# Mutating a nanobody against methylamine utilization protein

The target was methylamine utilization protein from Rhodospirillales.

Target sequence: MRKAIALLTMGLITVGSTVWACSIVVEQRNRSFLQKEISIKIGDKVIFVNSDDYGHNVYSETDGSSFDIGLQEPGERLSVVFDTPGTVEVKCRIHPRMQLTVEVVE

Starting nanobody: EVQLVESGGGLVQPGGSLRLSCAASGYVSSILRTGWYRQAPGKGREFVAAIQSGIEPSYADSVKGRFTISRDNSKNTVYLQMNSLRAEDTAVYYCAANLKGSTEYDYWGQGTQVTVSS

Backbone model:
Amino acid sequence: MRKAIALLTMGLITVGSTVWACSIVVEQRNRSFLQKEISIKIGDKVIFVNSDDYGHNVYSETDGSSFDIGLQEPGERLSVVFDTPGTVEVKCRIHPRMQLTVEVVE
Amino acid sequence: EVQLVESGGGLVQPGGSLRLSCAASGYVSSILRTGWYRQAPGKGREFVAAIQSGIEPSYADSVKGRFTISRDNSKNTVYLQMNSLRAEDTAVYYCAANLKGSTEYDYWGQGTQVTVSS
């Protein structure tokens, strides 16, 4: 009788395998990322929000984790999924002093 | 070295739909992000929507839920499906291309008129 419960548990786990990837918001304001460093798990999503009234950008040239979201308009929210473990250096092409370190852990 | 040509504008009644097309030619591999902007008479240019590979499309708040941007890479064409149109959507619609490594939209089409009127 308990073996049928185990099959239901596996079925529920499979159905519940719609993983809610955790989302973290990183706000860009006053030509800065509000965080200097964040730690996230593989597959987590970072939502970059331009809270200034001028353009921003988010990009990385870290080997194996490169990306570029292009021109980010005021108020625009753009998401990046980090799938590769390690340290990712995130920057803005418009404002070179803007830097964010993303630690992607298992 | 990139040319953008918009099409699909026209006259439509409130609540109606239109689909705009932005066909890209030339050095299209340089395009990172394609956007739609609009400009109504007497107003400044306004962001509408943008799309790029690997990132969720973005929309201005005023069009969320009504407009959908999409891309057909085999045709180098970006579309803007506009539903539930309102009088305030009346404008010239421009597509624009942000090139890889650039901090601005470098190329613009000539625009297509959308008029929403009874």

Every structure here was modelled, and every statement about binding is a prediction from those models rather than a measurement.

## Candidate 1: I55L/E56T

With I55L/E56T in CDR2, the nanobody was predicted to bind worse than the starting design, which remained the incumbent, or best so far. Leucine still packed against target I69, as isoleucine had. E56 had formed a salt bridge with target K45, whereas the short, neutral threonine only grazed target L78. Binder R33 gained a hydrogen bond to the target's I69 backbone. The lost charge pair is a plausible cause, though the mutations were not separated.

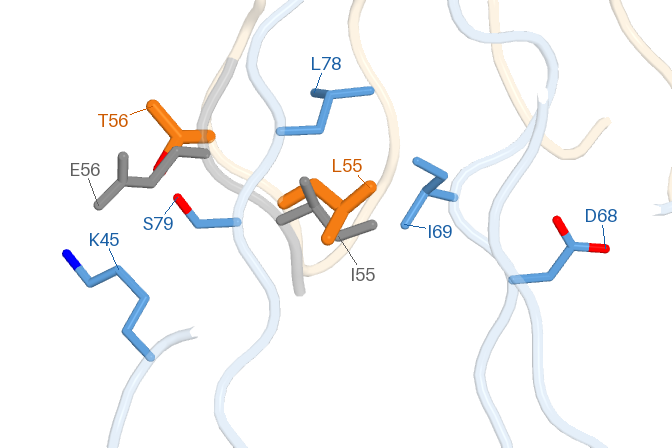
I55L/E56T, with old side chains in gray, new ones in orange, and target K45, D68, I69, L78 and S79 in blue. Here and below, any dashes link polar atoms that lie close in one sampled model; the description keeps to bonds found in a majority of the models.

## Candidate 2: N98Q

N98Q in CDR3 improved the modelled interface and became the incumbent. Asparagine had hydrogen-bonded to the backbone of target L71. Glutamine kept that bond and also packed against target G70 and L71, suggesting that its extra methylene gave a closer fit with the same amide chemistry.

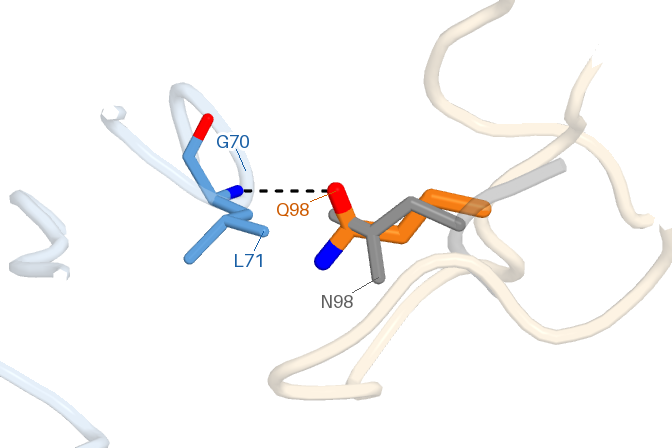
N98Q beside target G70 and L71.

## Candidate 3: Y105W

Adding Y105W in CDR3 sent computed binding sharply down. Tryptophan rested on target L71, like tyrosine, and added a hydrogen bond to target E73, while binder R33 gained one to the L71 backbone. However, framework Y37 stopped packing against E73. The larger ring may have disturbed its surroundings more than the new bonds could repay.

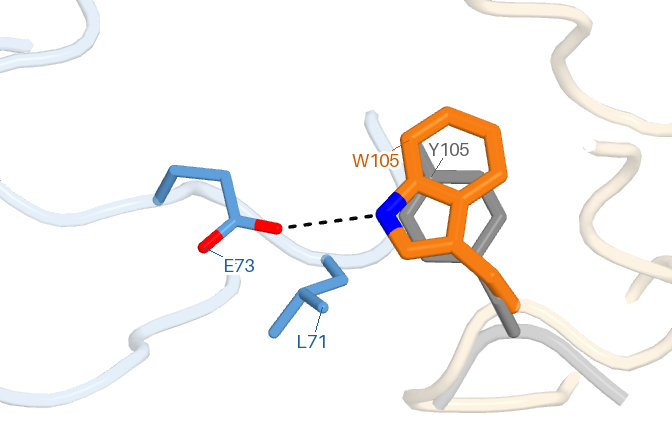
Y105W with target L71 and E73.

## Candidate 4: R33G/S58N

R33G/S58N was predicted to weaken binding greatly. In the incumbent, R33 in CDR1 made a salt bridge with target E76, S58 in CDR2 hydrogen-bonded to the same glutamate, and both touched target L78. The variant could not be placed reliably. Removing one side chain and enlarging the other probably disrupted this shared patch.

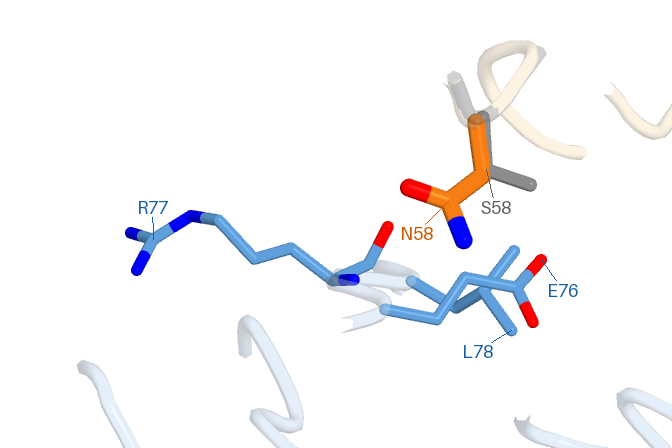
S58N laid onto the incumbent's pose, near target E76, R77 and L78.

## Candidate 5: Q98R/Y105L

The modelled interface deteriorated severely with Q98R/Y105L. Both CDR3 residues had packed against target L71, and Q98 had also bonded to its backbone. No dependable pose emerged afterwards. Either the switch from amide to long cation or the loss of the aromatic ring could have been responsible.

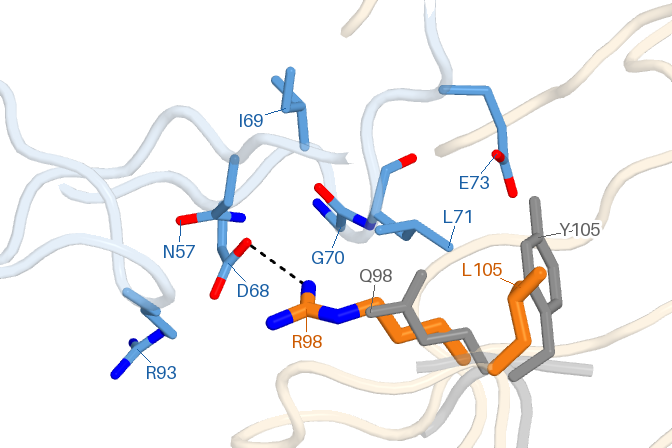
Q98R/Y105L among target residues including G70, L71 and E73.

## Candidate 6: A50H/S58K

A50H/S58K in CDR2 was predicted to bind far worse. A50 had only brushed target E76, while S58 hydrogen-bonded to it. Lysine might seem a natural partner for glutamate, but the model found no convincing arrangement. Two larger side chains may have been more than this spot could hold.

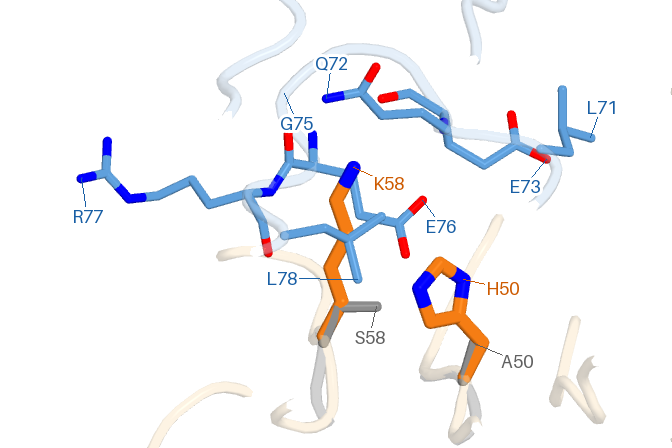
A50H/S58K superimposed on the incumbent's pose, with target residues including E73, E76 and L78.

## Candidate 7: R33K/S58Q

Computed binding fell steeply with R33K/S58Q. Lysine gave up arginine's contacts with target E76 and L78 and instead hydrogen-bonded to the backbone of target I69 and L71. Glutamine kept serine's packing on L78 but lost its hold on E76. Neither position now engaged that glutamate, although this pair alone could not show which mutation was costly.

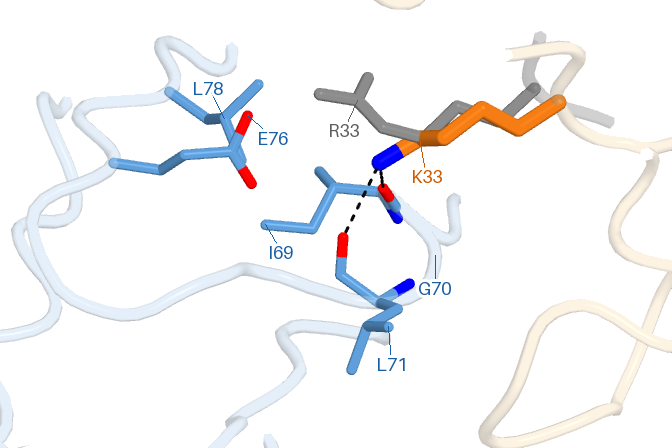
R33K with target I69, G70, L71, E76 and L78.

## Candidate 8: G101I/Y105R

G101I/Y105R in CDR3 made the modelled interface much worse. G101 had made glancing contact with target D68 and R93, and Y105 had lain against target L71. The new pose was uncertain. Arginine may suit that leucine poorly, and isoleucine may restrict a loop shape that glycine allows.

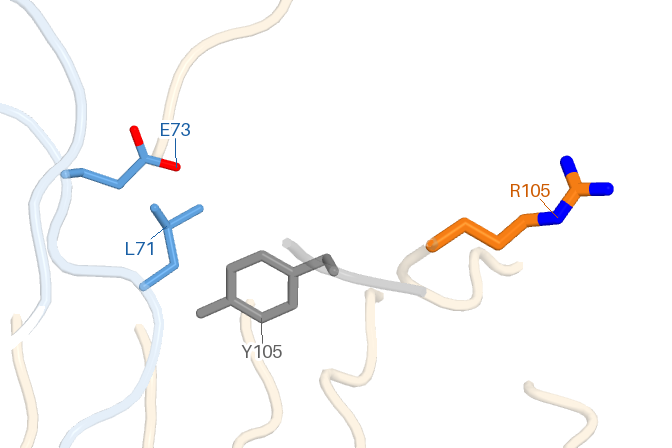
Y105R placed on the incumbent's pose, beside target L71 and E73.

## Candidate 9: R33F/E104W

For R33F/E104W, the prediction was much weaker binding. Phenylalanine could not reproduce R33's salt bridge with target E76 or offer side-chain hydrogen bonds in exchange. Tryptophan added bulk in CDR3, where E104 had scarcely reached target L71. Without a trustworthy pose, neither mutation could be singled out.

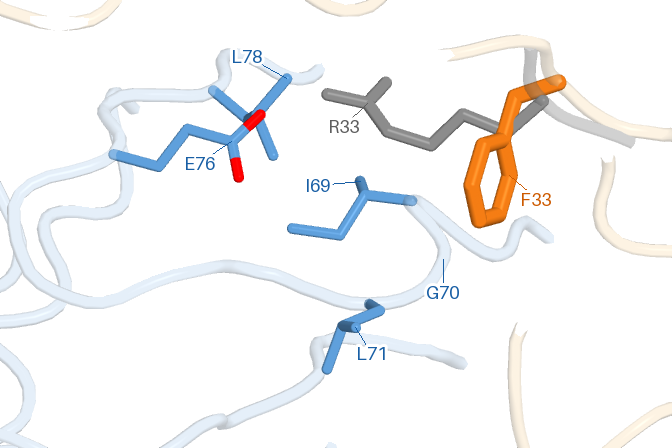
R33F overlaid on the incumbent's pose, with target I69, G70, L71, E76 and L78.

## Candidate 10: E56Y

E56Y alone drove computed binding far down. It removed the charge that paired with target K45 and left no reliable pose. Candidate 1 had lost the same salt bridge with a milder penalty, so the bulky ring probably carried a cost of its own.

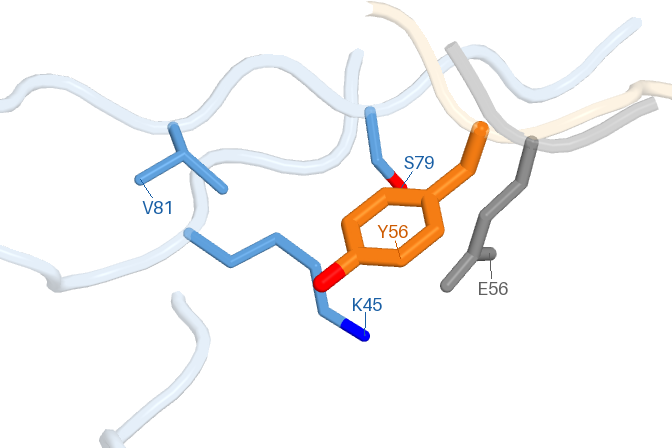
E56Y near target K45, S79 and V81.

## Candidate 11: L32W

The CDR1 mutation L32W was predicted to weaken binding substantially. Leucine had packed against target D68, but the tryptophan variant had no well-defined placement. An indole may simply be too large to sit against this target loop.

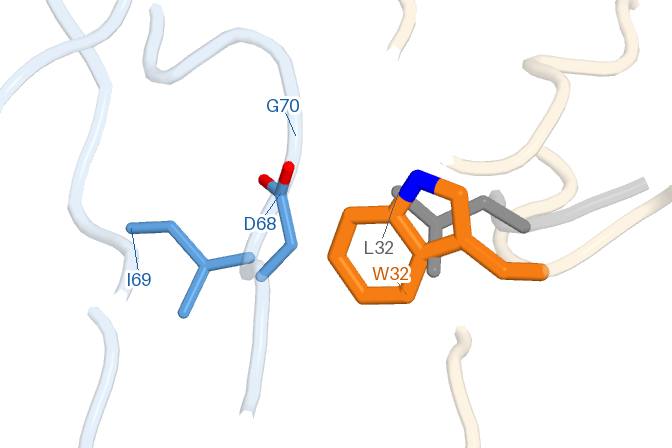
L32W alongside target D68, I69 and G70.

## Candidate 12: I55T

With I55T, the modelled interface deteriorated markedly. Isoleucine's packing on target I69 gave way to a hydrogen bond from threonine to the target's S79 backbone, and binder R33 gained one to the backbone of target L71. The hydrophobic contact was apparently worth more, consistent with the smaller loss in candidate 1, where leucine preserved it.

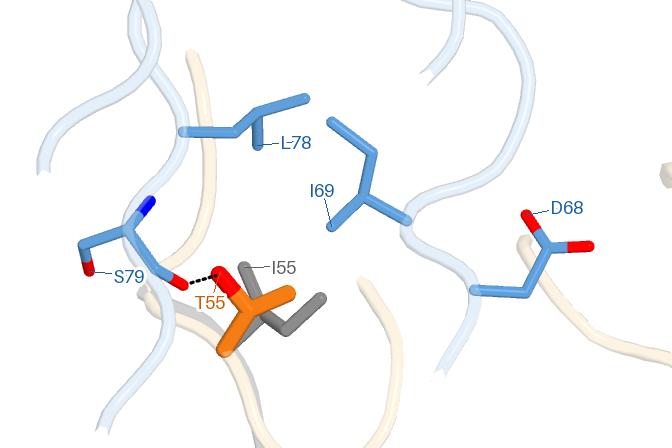
I55T with target D68, I69, L78 and S79.

## Candidate 13: T103Y/Y105D

T103Y/Y105D was predicted to bind much worse. In CDR3, T103 had nestled against target R93 and I94, and Y105 against target L71. The variant's contacts could not be established. A carboxylate beside leucine would likely be unfavorable, but the added bulk at 103 may also have contributed.

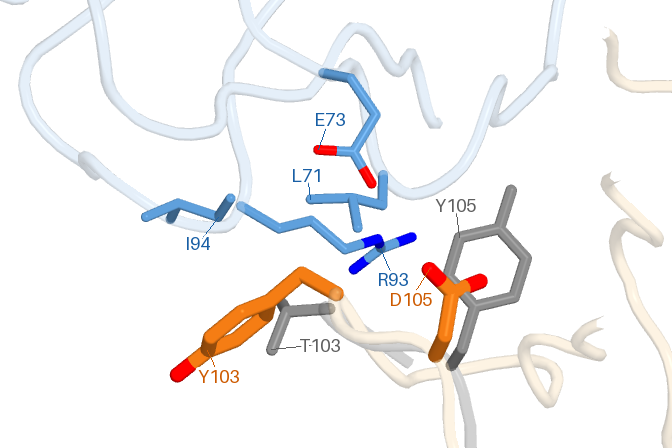
T103Y/Y105D with target L71, E73, R93 and I94.

## Candidate 14: S58R

S58R produced a large drop in computed binding. Serine had hydrogen-bonded to target E76 while packing on it and L78, and arginine yielded no credible pose. Every candidate that enlarged position 58 had fared badly, and this single mutation suggested that fit mattered more there than complementary charge.

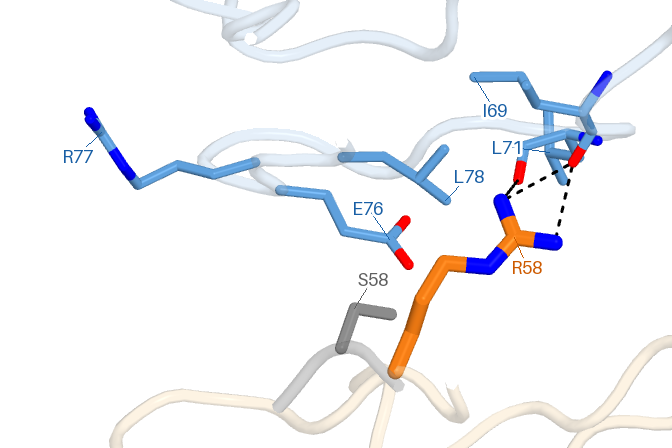
S58R among target I69, L71, E76, R77 and L78.

## Candidate 15: S102V

Computed binding went down with S102V in CDR3. Serine had lightly touched target R93, whereas valine made no consistent target contact. Elsewhere, binder T103 gained packing on target N57, and framework K64 came near the similarly charged target R77. These mixed changes did not clearly explain the loss.

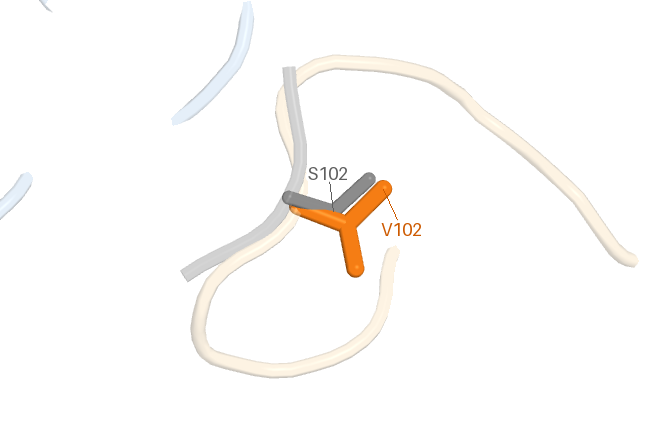
S102V, with no target residue close enough to be drawn.

## Candidate 16: R33K/Y105F

R33K/Y105F was predicted to strengthen binding and became the incumbent. As in candidate 7, lysine exchanged the target E76 salt bridge and L78 packing for hydrogen bonds to the backbone of target I69 and L71. Phenylalanine kept tyrosine's packing on L71 without the hydroxyl.

This time binder S58 still held E76, which points to S58Q as the likely liability in candidate 7. Neither R33K nor Y105F was tested alone, so the gain belonged to the pair.

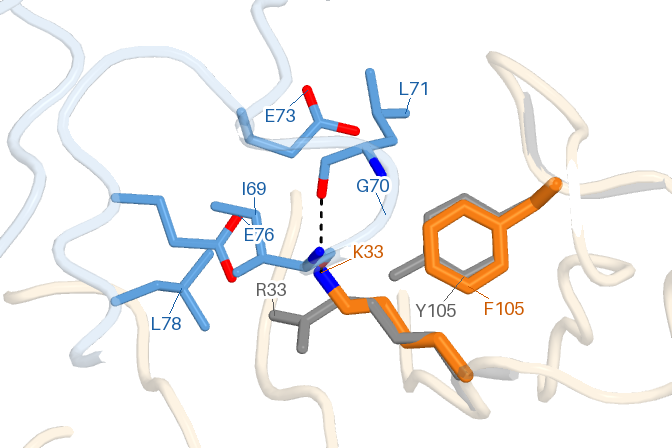
R33K/Y105F with target I69, G70, L71, E73, E76 and L78.

## What the target wants from a binder

The best design was candidate 16, carrying R33K/N98Q/Y105F. It was predicted to bind far better than the start, with a confidently modelled interface.

Final nanobody: EVQLVESGGGLVQPGGSLRLSCAASGYVSSILKTGWYRQAPGKGREFVAAIQSGIEPSYADSVKGRFTISRDNSKNTVYLQMNSLRAEDTAVYYCAAQLKGSTEFDYWGQGTQVTVSS

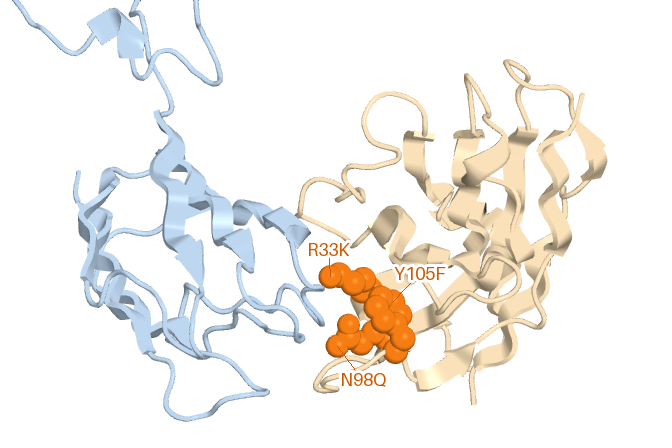
The whole final complex, with the target pale blue, the binder pale orange and the R33K/N98Q/Y105F side chains as orange spheres.

The predictions favor a binder that grips the target's D68 to L71 loop through backbone hydrogen bonds and close packing. Binder K33, Q52 and Q98 supplied the bonds. Around them, the models preferred medium-sized aliphatic residues at 32 and 55, and a single aromatic ring at 105 against target L71.

Beyond that loop, they favor a small serine at 58 for target E76 and an acidic residue at 56 for target K45. The final model also placed binder T103 against target R93 and I94. Framework Y37 and F47 packed on target E73, and framework D61 paired with target R77, although those three positions were never varied.

The predictions argue against larger side chains at 32 and 58, threonine at 55, tyrosine at 56 and tryptophan at 105. Pairs that put glycine or phenylalanine at 33, or removed the ring at 105, also fared poorly. Extra hydrogen bonds did not rescue computed binding when packing by I55 or Y37 was lost, and the mutations carried forward were all conservative.